Biochemist: The target is a histidine triad (HIT) family protein from Micrococcales: MSPSAPPACSFCDISNHRGEASVAVSDELTVAFMDAYPVAPGHVLIVPRRHVPSLDDLSPVEGAALWRMTRLIARRVKAKHAPAVNLHLSDGAEAEQDVSHVHMHVVPRQGDDAVVIELPGTRVSRDELDRVAASLAED

The starting antibody Fv, numbered sequentially along each chain, is: VH: EVQLVQSGAEVKKPGESLKISCKGSGYGFTSNIIGWVRQMPGKGLEWMGIIGLNSGKKRYSPSFQGQVTISADKSISTAYLQWSSLKASDTAMYYCARVSDIRLYLRFWGQGTLVTVSS VL: DIQMTQSPSSLSASVGDRVTITCRASQSISYLYNWYQQKPGKAPKLLIYANSNLQSGVPSRFSGSGSGTDFTLTISSLQPEDFATYYCQQSYLQRITFGQGTKVEVK

Computed backbone of the complex, before any changes:
């Protein structure tokens, strides 16, 4: 066992060819591999190769690479497996991030599939929306 | 913190209908997915099905398809489990749980609703 | 669907013992075992999610490990409050399956 290694990370293992995975596509900065616990057939995970625990730690170059791979994978999934996709990324424990390594889910969707993915929604007044928007516009 | 509060215990006779509820509240902003779990007396946990509170989209375990109805009222953050005609074999504890997005683990559980069906 | 087989069905142990409970899936999965503890008359409680992550408030004596088809829950030094029934769970294709449970009893 490596004496000074960071905590074990299965996505780091996959990115460095040490873990079992069905890799679909990879480049210098990212790896796209099949989720072993798919929400739907063809569910893909896309990760930065570097151990990046949160979006705060993701460099702009890595972010661009992650998005380019996401577009590529989404396009191929839609060409080959399903007419649509959901993209899902949880950043932080409160958002139920279950592996502390940034990962983008690409989930294939069919019109009447049995997949349950939810975003809660409640109507909010225009005044409150404007207040929050102004807050986000400031440093 | 997320809290799930279930309706109270029920004593029913075979053939009667029943609707029990699970109301969610508190901090827990990630999803509104509720699952239902049956535990027969002295037995293990059995998955029944899942519902998205916002969309109403649901999926049943094959063993429970056609045996119960899962539904929701998103305006009050409540999921329901319903029988049109109870059987003695429906006697069990029924739990609801808030299901995590994507990976579907059951982070927060309701207290359970005991349903007793006897003549 | 993936079938989940827990072993043992029950075990007797003393405070301080190391306890290991195994869950076996009918097909290989890489890290998506979840573990629950249930005490008599109480709702189940999530202990471990996604194989090895401790849920908030769960003592560090609990750990999860394994790969392929065999996954284990370990209690490194059993405490009086740990006598309970333990369940594993998986969710392949959003189809949830529980193991049958393992009852940990006082020896």
């Amino acid at each position: 066992m490596s004496p000074s290694a960071p905590p074990a990370c299965s996505f780091c293992d996959i990115s460095n060819h040490r873990g079992e995975a069905s890799v679909a596509v990879s480049d210098e900065l990212t790896v796209a591999f099949m989720d072993a616990y798919p929400v739907a057939p063809g569910h893909v995970l896309i990760v930065p190769r570097r151990h990046v625990p949160s979006l705060d730690d993701l460099s702009p170059v890595e972010g661009a690479a992650l998005w380019r791979m996401t577009r590529l994978i989404a396009r191929r999934v839609k060409a080959k497996h399903a007419p649509a996709v959901n993209l899902h990324l949880s950043d932080g424990a409160e958002a139920e991030q279950d592996v502390s390594h940034v990962h983008m889910h690409v989930v294939p969707r069919q019109g009447d599939d049995a997949v349950v993915i939810e975003l809660p929604g409640t109507r909010v007044s225009r005044d409150e929306l404007d207040r929050v928007a102004a807050s986000l516009a400031e440093d | 913190e997320v809290q799930l509060v279930q309706s109270g215990a029920e004593v029913k006779k075979p053939g009667e209908s029943l609707k029990i509820s699970c109301k969610g509240s508190g901090y827990g902003f990630t999803s509104n997915i509720i699952g239902w779990v049956r535990q027969m007396p002295g037995k293990g946990l059995e998955w029944m099905g899942i519902i998205g509170l916002n969309s109403g989209k649901k999926r049943y375990s094959p063993s429970f398809q056609g045996q119960v109805t899962i539904s929701a009222d998103k305006s009050i953050s409540t999921a329901y489990l319903q029988w049109s005609s109870l059987k003695a074999s429906d006697t069990a504890m029924y739990y609801c749980a808030r299901v995590s997005d994507i990976r579907l683990y059951l982070r927060f559980w309701g207290q359970g609703t005991l349903v007793t069906v006897s003549s | 669907d993936i079938q989940m087989t827990q072993s043992p069905s029950s075990l007797s142990a003393s405070v301080g013992d190391r306890v290991t409970i195994t869950c076996r899936a009918s097909q290989s999965i890489s890290y998506l075992y979840n573990w629950y503890q249930q005490k008599p008359g109480k709702a189940p409680k999530l202990l471990i999610y996604a194989n090895s992550n401790l849920q908030s408030g769960v003592p560090s004596r609990f750990s999860g490990s394994g790969s392929g088809t065999d996954f284990t829950l370990t209690i490194s030094s059993l405490q009086p409050e740990d006598f309970a029934t333990y369940y594993c769970q998986q969710s392949y294709l959003q189809r949830i399956t529980f193991g049958q449970g393992t009852k940990v009893e006082v020896k």

Where do they meet?

Structural biologist: Mostly on target loops: D35 to P41, the acidic stretch around E96 and D98, and D113 to P120, plus H88 on a strand. Every structure and outcome here is computed, and none rests on measured binding.

Biochemist: Take heavy-chain S to D at position 31, D to G at 101 and R to A at 103, with light-chain Y to N at 33. Favourable or unfavourable?

Structural biologist: Strongly unfavourable, by prediction, with no reliable placement on the target. Alanine cannot make heavy-chain R103's salt bridges to target D35 and D98, and glycine lacks the side chain that met target H88. Either could contribute.

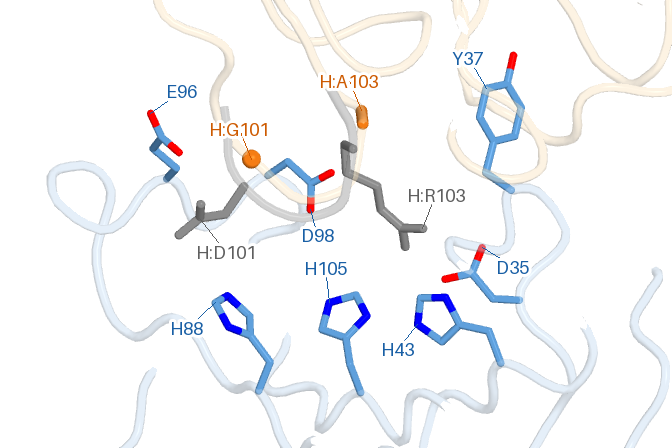
Heavy-chain R103A and D101G, overlaid on the earlier pose near target D35, H88, E96 and D98, with old side chains gray, new ones orange and target residues blue. Only one of the repeated predictions is pictured each time, with dashes for its possible hydrogen bonds; the discussion ignores those that don't recur across predictions.

Biochemist: Is R to P at heavy-chain position 59 beneficial, detrimental or neutral?

Structural biologist: Predicted beneficial, so it becomes the baseline. This CDR-H2 arginine hydrogen-bonded to the backbone of target A114. Proline gives that up but rests against target V116, as heavy-chain I50 now does. A compact nonpolar ring probably suits that greasy patch.

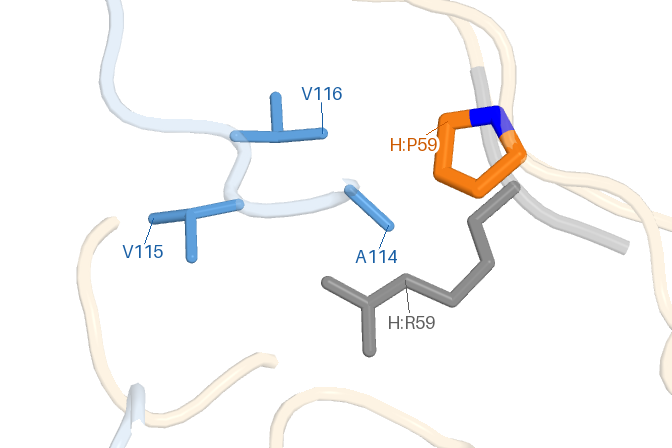
Heavy-chain R59P beside target A114, V115 and V116.

Biochemist: With heavy-chain N to D at position 32, D to L at 101 and R to K at 107, is the complex more or less stable?

Structural biologist: More stable in the model, and all three carry forward. In CDR-H3, leucine removes a negative charge, keeps the backbone hydrogen bond to target E96, and extends from target H88 to I117, E118 and L119. Heavy-chain D32 gains a backbone-to-backbone bond with target E118, while K107 preserves the salt bridge to target E96. The credit can't be divided.

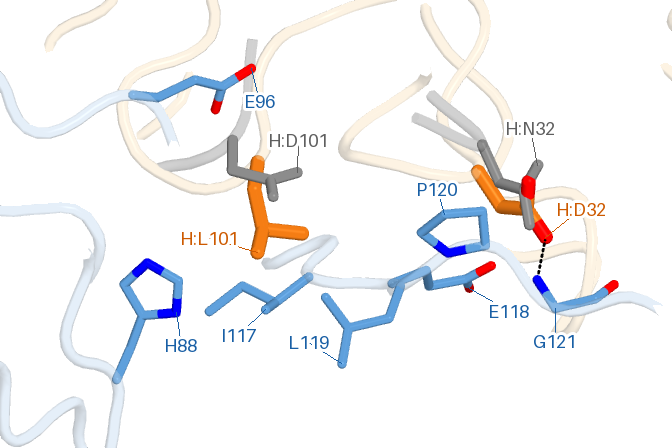
Heavy-chain D101L and N32D near target H88, E96 and I117 to G121.

Biochemist: Is it bad news to change heavy-chain S to Y at position 31, D to V at 32 and I to L at 102?

Structural biologist: Yes, predicted binding suffers. Heavy-chain L102 adds contact with target V39 and H105, but Y31 merely grazes the target. Heavy-chain V32 loses the backbone bond to target E118, and T30 lets go of target E96. Extra nonpolar contact apparently doesn't compensate.

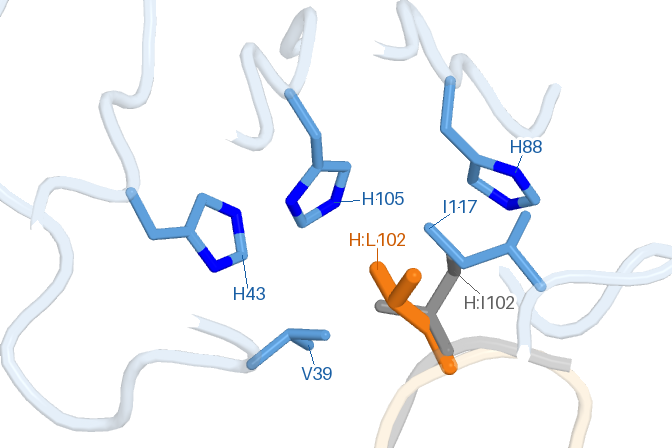
Heavy-chain I102L among target V39, H88, H105 and I117.

Biochemist: How does S to A at heavy-chain position 100 fare alone?

Structural biologist: The prediction is strongly unfavourable. Both residues only brush target E96, so direct contact doesn't explain it. The heavy-chain T30 and D32 bonds to target E96 and E118 vanish, suggesting an indirect effect on loop shape.

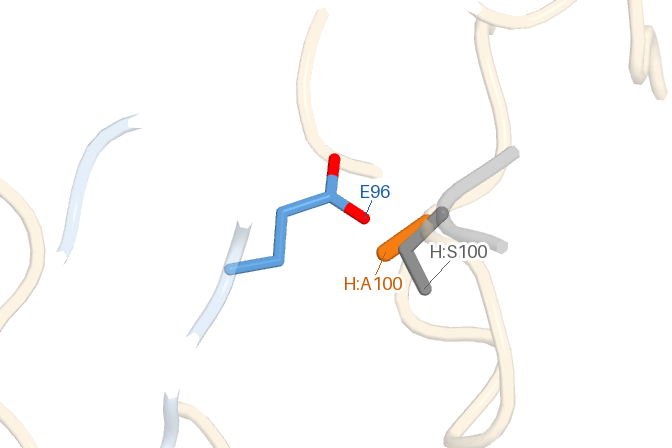
Heavy-chain S100A beside target E96.

Biochemist: What label fits heavy-chain D to N at position 32, L to G at 101 and L to A at 106?

Structural biologist: Detrimental, as computed. Glycine keeps the backbone bond to target E96 but gives up leucine's contacts with target H88 and I117 to L119. Heavy-chain N32 only skims target E118 and P120, and position 106 makes no lasting contact either way. Losing that nonpolar filling plausibly contributes.

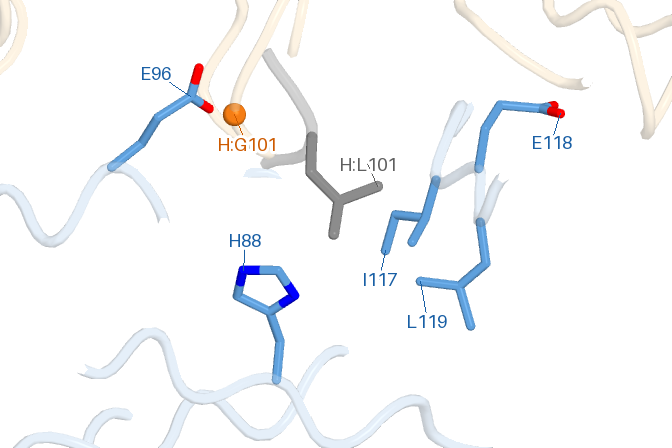
Heavy-chain L101G near target H88, E96 and I117 to L119.

Biochemist: Would P to E at heavy-chain position 59 stabilize the complex?

Structural biologist: No, it is predicted to be less stable. In the baseline, proline touches target A114 and V116; glutamate keeps only A114. Arginine also missed V116, so long charged side chains of either sign seem poorly suited here.

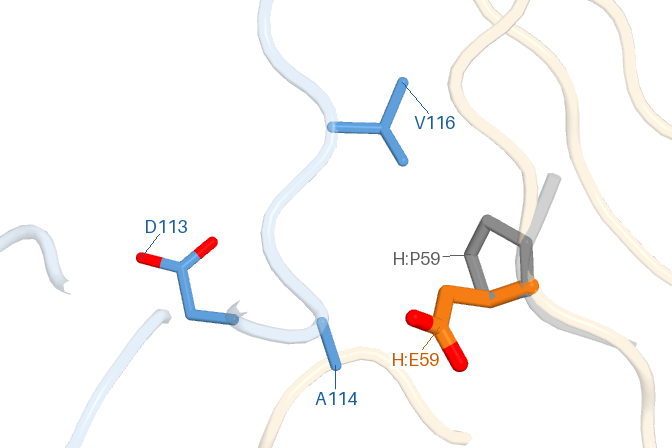
Heavy-chain P59E near target D113, A114 and V116.

Biochemist: Any trouble from heavy-chain I to L at positions 50 and 102, with light-chain L to R at 32 and L to I at 93?

Structural biologist: Yes, a large predicted loss, and the pose becomes uncertain. The original residues all made nonpolar contacts: heavy-chain I50 with target V116, I102 with target H88 and I117, light-chain L32 with target Y37, and L93 with target P38, A40 and P41. Altered branching or the added charge could spoil that fit.

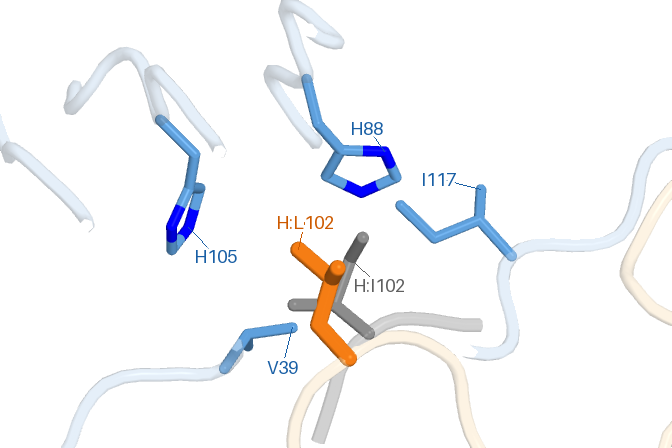
Heavy-chain I102L near target V39, H88, H105 and I117.

Biochemist: Is heavy-chain R to W at position 103 favourable alongside light-chain Y to W at 31, S to F at 91 and Q to F at 94?

Structural biologist: Highly unfavourable in the prediction, which settles on no dependable arrangement. Tryptophan cannot pair with target D35 and D98 as arginine did. In CDR-L3, phenylalanine lacks the amide of Q94, which bonded to the backbone of target V116. So much aromatic bulk may also crowd the interface.

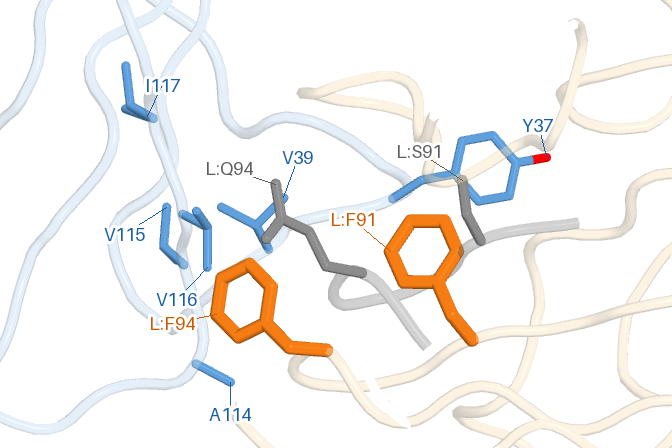
Light-chain Q94F and S91F near target Y37, V39 and A114 to I117.

Biochemist: How would you class heavy-chain S to K at position 55, with light-chain L to I at 32, N to R at 53 and Q to H at 94?

Structural biologist: Severely detrimental by prediction, without a trustworthy pose. Heavy-chain S55 hydrogen-bonded to target E118, and light-chain N53 to the backbone of target D98. Positive charges look attractive near those acids, but long side chains may not reproduce such close bonds. The other substitutions could matter equally.

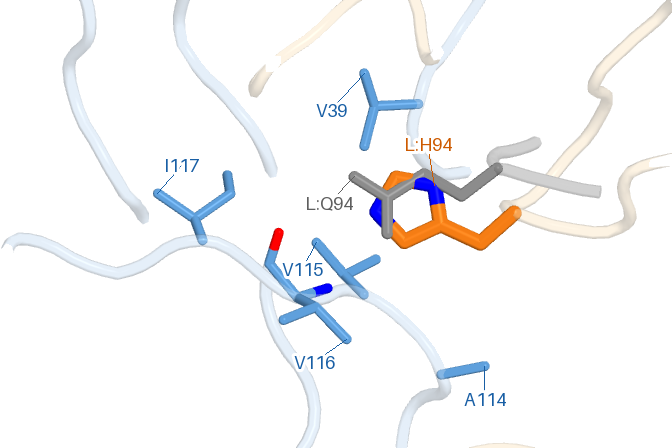
Light-chain Q94H near target V39 and A114 to I117.

Biochemist: What happens to stability with heavy-chain S to N at position 31 and S to T at 55, plus light-chain Q to K at 94?

Structural biologist: It is expected to fall sharply, and the binder's placement is unresolved. Heavy-chain S31 hardly touched the target. Threonine adds a methyl beside target E118, and lysine puts a charge where glutamine lay against target V39 and V115. Either might interfere.

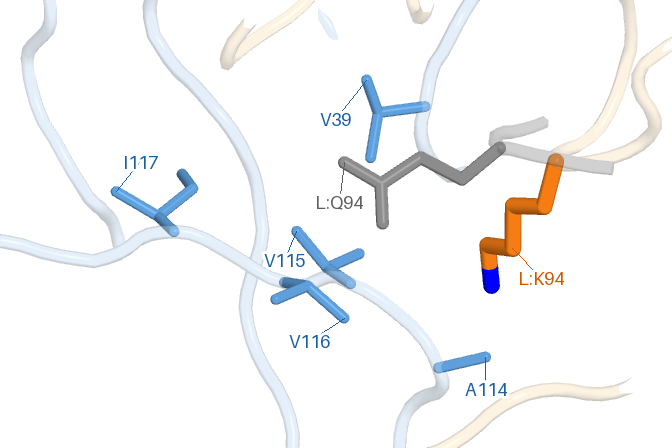
Light-chain Q94K near target V39 and A114 to I117.

Biochemist: Does binding suffer with heavy-chain F to R at position 29 and K to W at 107, plus light-chain Y to R at 49 and L to V at 93?

Structural biologist: Badly, according to the model. Framework residue R49 on the light chain gains a salt bridge to target D98, but heavy-chain W107 loses the one to target E96. Light-chain V93 keeps its backbone bond to target P38 while giving up leucine's nonpolar contacts. Heavy-chain R29 finds no steady partner, and D32 loses its bond to target E118.

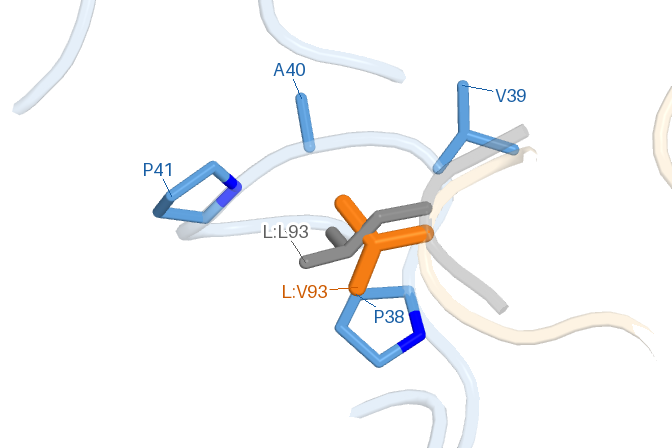
Light-chain L93V beside target P38 to P41.

Biochemist: Favourable or not: heavy-chain I to L at position 33 and G to A at 52, with light-chain I to P at 29?

Structural biologist: Predicted unfavourable. Heavy-chain L33 still meets target V116, and A52 now leans on target E118, but D32 loses its backbone bond there and I50 leaves target V116. Light-chain P29 drops the contact with target Y37. Small additions may be displacing neighbours.

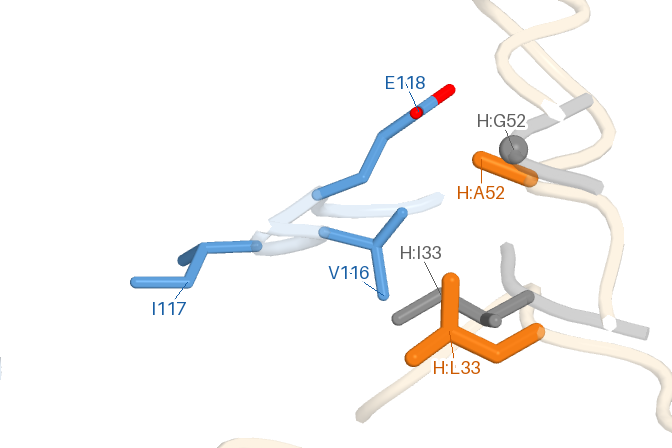
Heavy-chain I33L and G52A beside target V116, I117 and E118.

Biochemist: What's the verdict on heavy-chain L to F at position 101 and K to R at 107, with light-chain S to G at 91 and Q to G at 94?

Structural biologist: Strongly detrimental as modelled, with no credible pose. Arginine at heavy-chain 107 bridged to target E96 earlier, making it a weaker suspect. Phenylalanine may overfill leucine's space, and the glycines may loosen CDR-L3, which held target Y37 and V116.

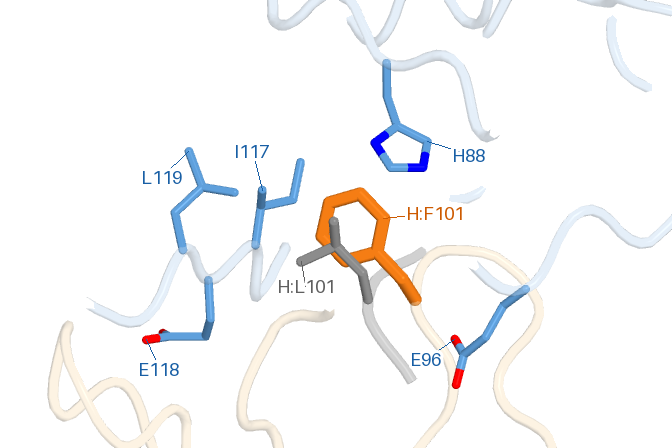
Heavy-chain L101F near target H88, E96 and I117 to L119.

Biochemist: More or less stable with heavy-chain V to S at position 99 and S to A at 100, plus light-chain I to F at 29 and Y to H at 31?

Structural biologist: More stable by prediction, so this design becomes the baseline. The contacts don't explain why. Heavy-chain S99 has no steady target partner and A100 just brushes target E96; light-chain F29 loses contact with target Y37, which H31 only grazes. The same alanine did badly alone, so its effect appears to depend on the accompanying substitutions.

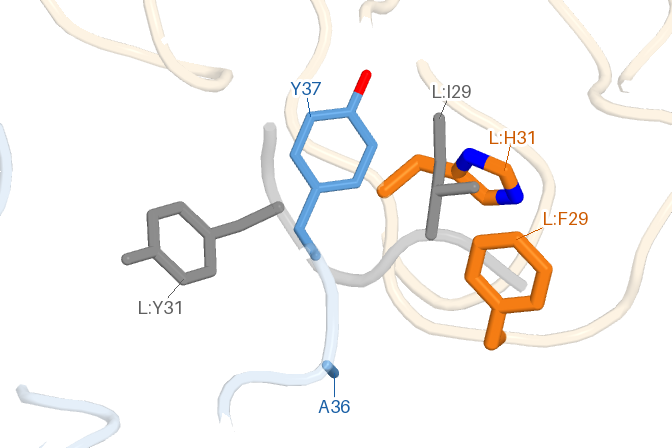
Light-chain Y31H and I29F near target A36 and Y37, with the old binder overlaid on the new pose.

Biochemist: Which design comes out best overall?

Structural biologist: That one, with a confidently modelled interface and predicted binding far better than the start: VH: EVQLVQSGAEVKKPGESLKISCKGSGYGFTSDIIGWVRQMPGKGLEWMGIIGLNSGKKPYSPSFQGQVTISADKSISTAYLQWSSLKASDTAMYYCARSALIRLYLKFWGQGTLVTVSS VL: DIQMTQSPSSLSASVGDRVTITCRASQSFSHLYNWYQQKPGKAPKLLIYANSNLQSGVPSRFSGSGSGTDFTLTISSLQPEDFATYYCQQSYLQRITFGQGTKVEVK

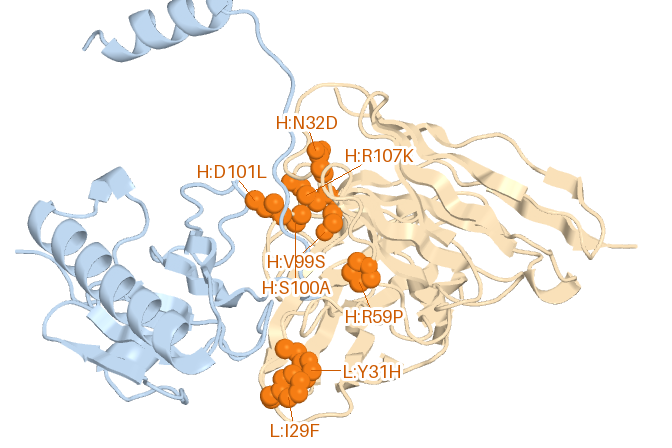
The final complex, with the target pale blue, the binder pale orange and side chains that differ from the start as orange spheres.

Biochemist: So what does this target want?

Structural biologist: The predictions favour nonpolar side chains along target V116 to L119 and H88: heavy-chain P59, I33, I50, L101 and I102. They favour positive partners for the acids, with heavy-chain R103 at target D35 and D98, K107 at target E96 and K57 at target D113. Heavy-chain D32 and positions 53 to 55 hydrogen-bond to target E118, largely through backbone. Light-chain L32 and positions 90 to 94 hold target Y37 to P41, with leucine at 93 and glutamine at 94.

Avoid long charged residues at heavy-chain 59, and alanine at heavy-chain 100 on its own. Be wary of replacing heavy-chain S55, L101 or R103, or light-chain Q94: every design that did so was predicted to do worse, though always with other substitutions present.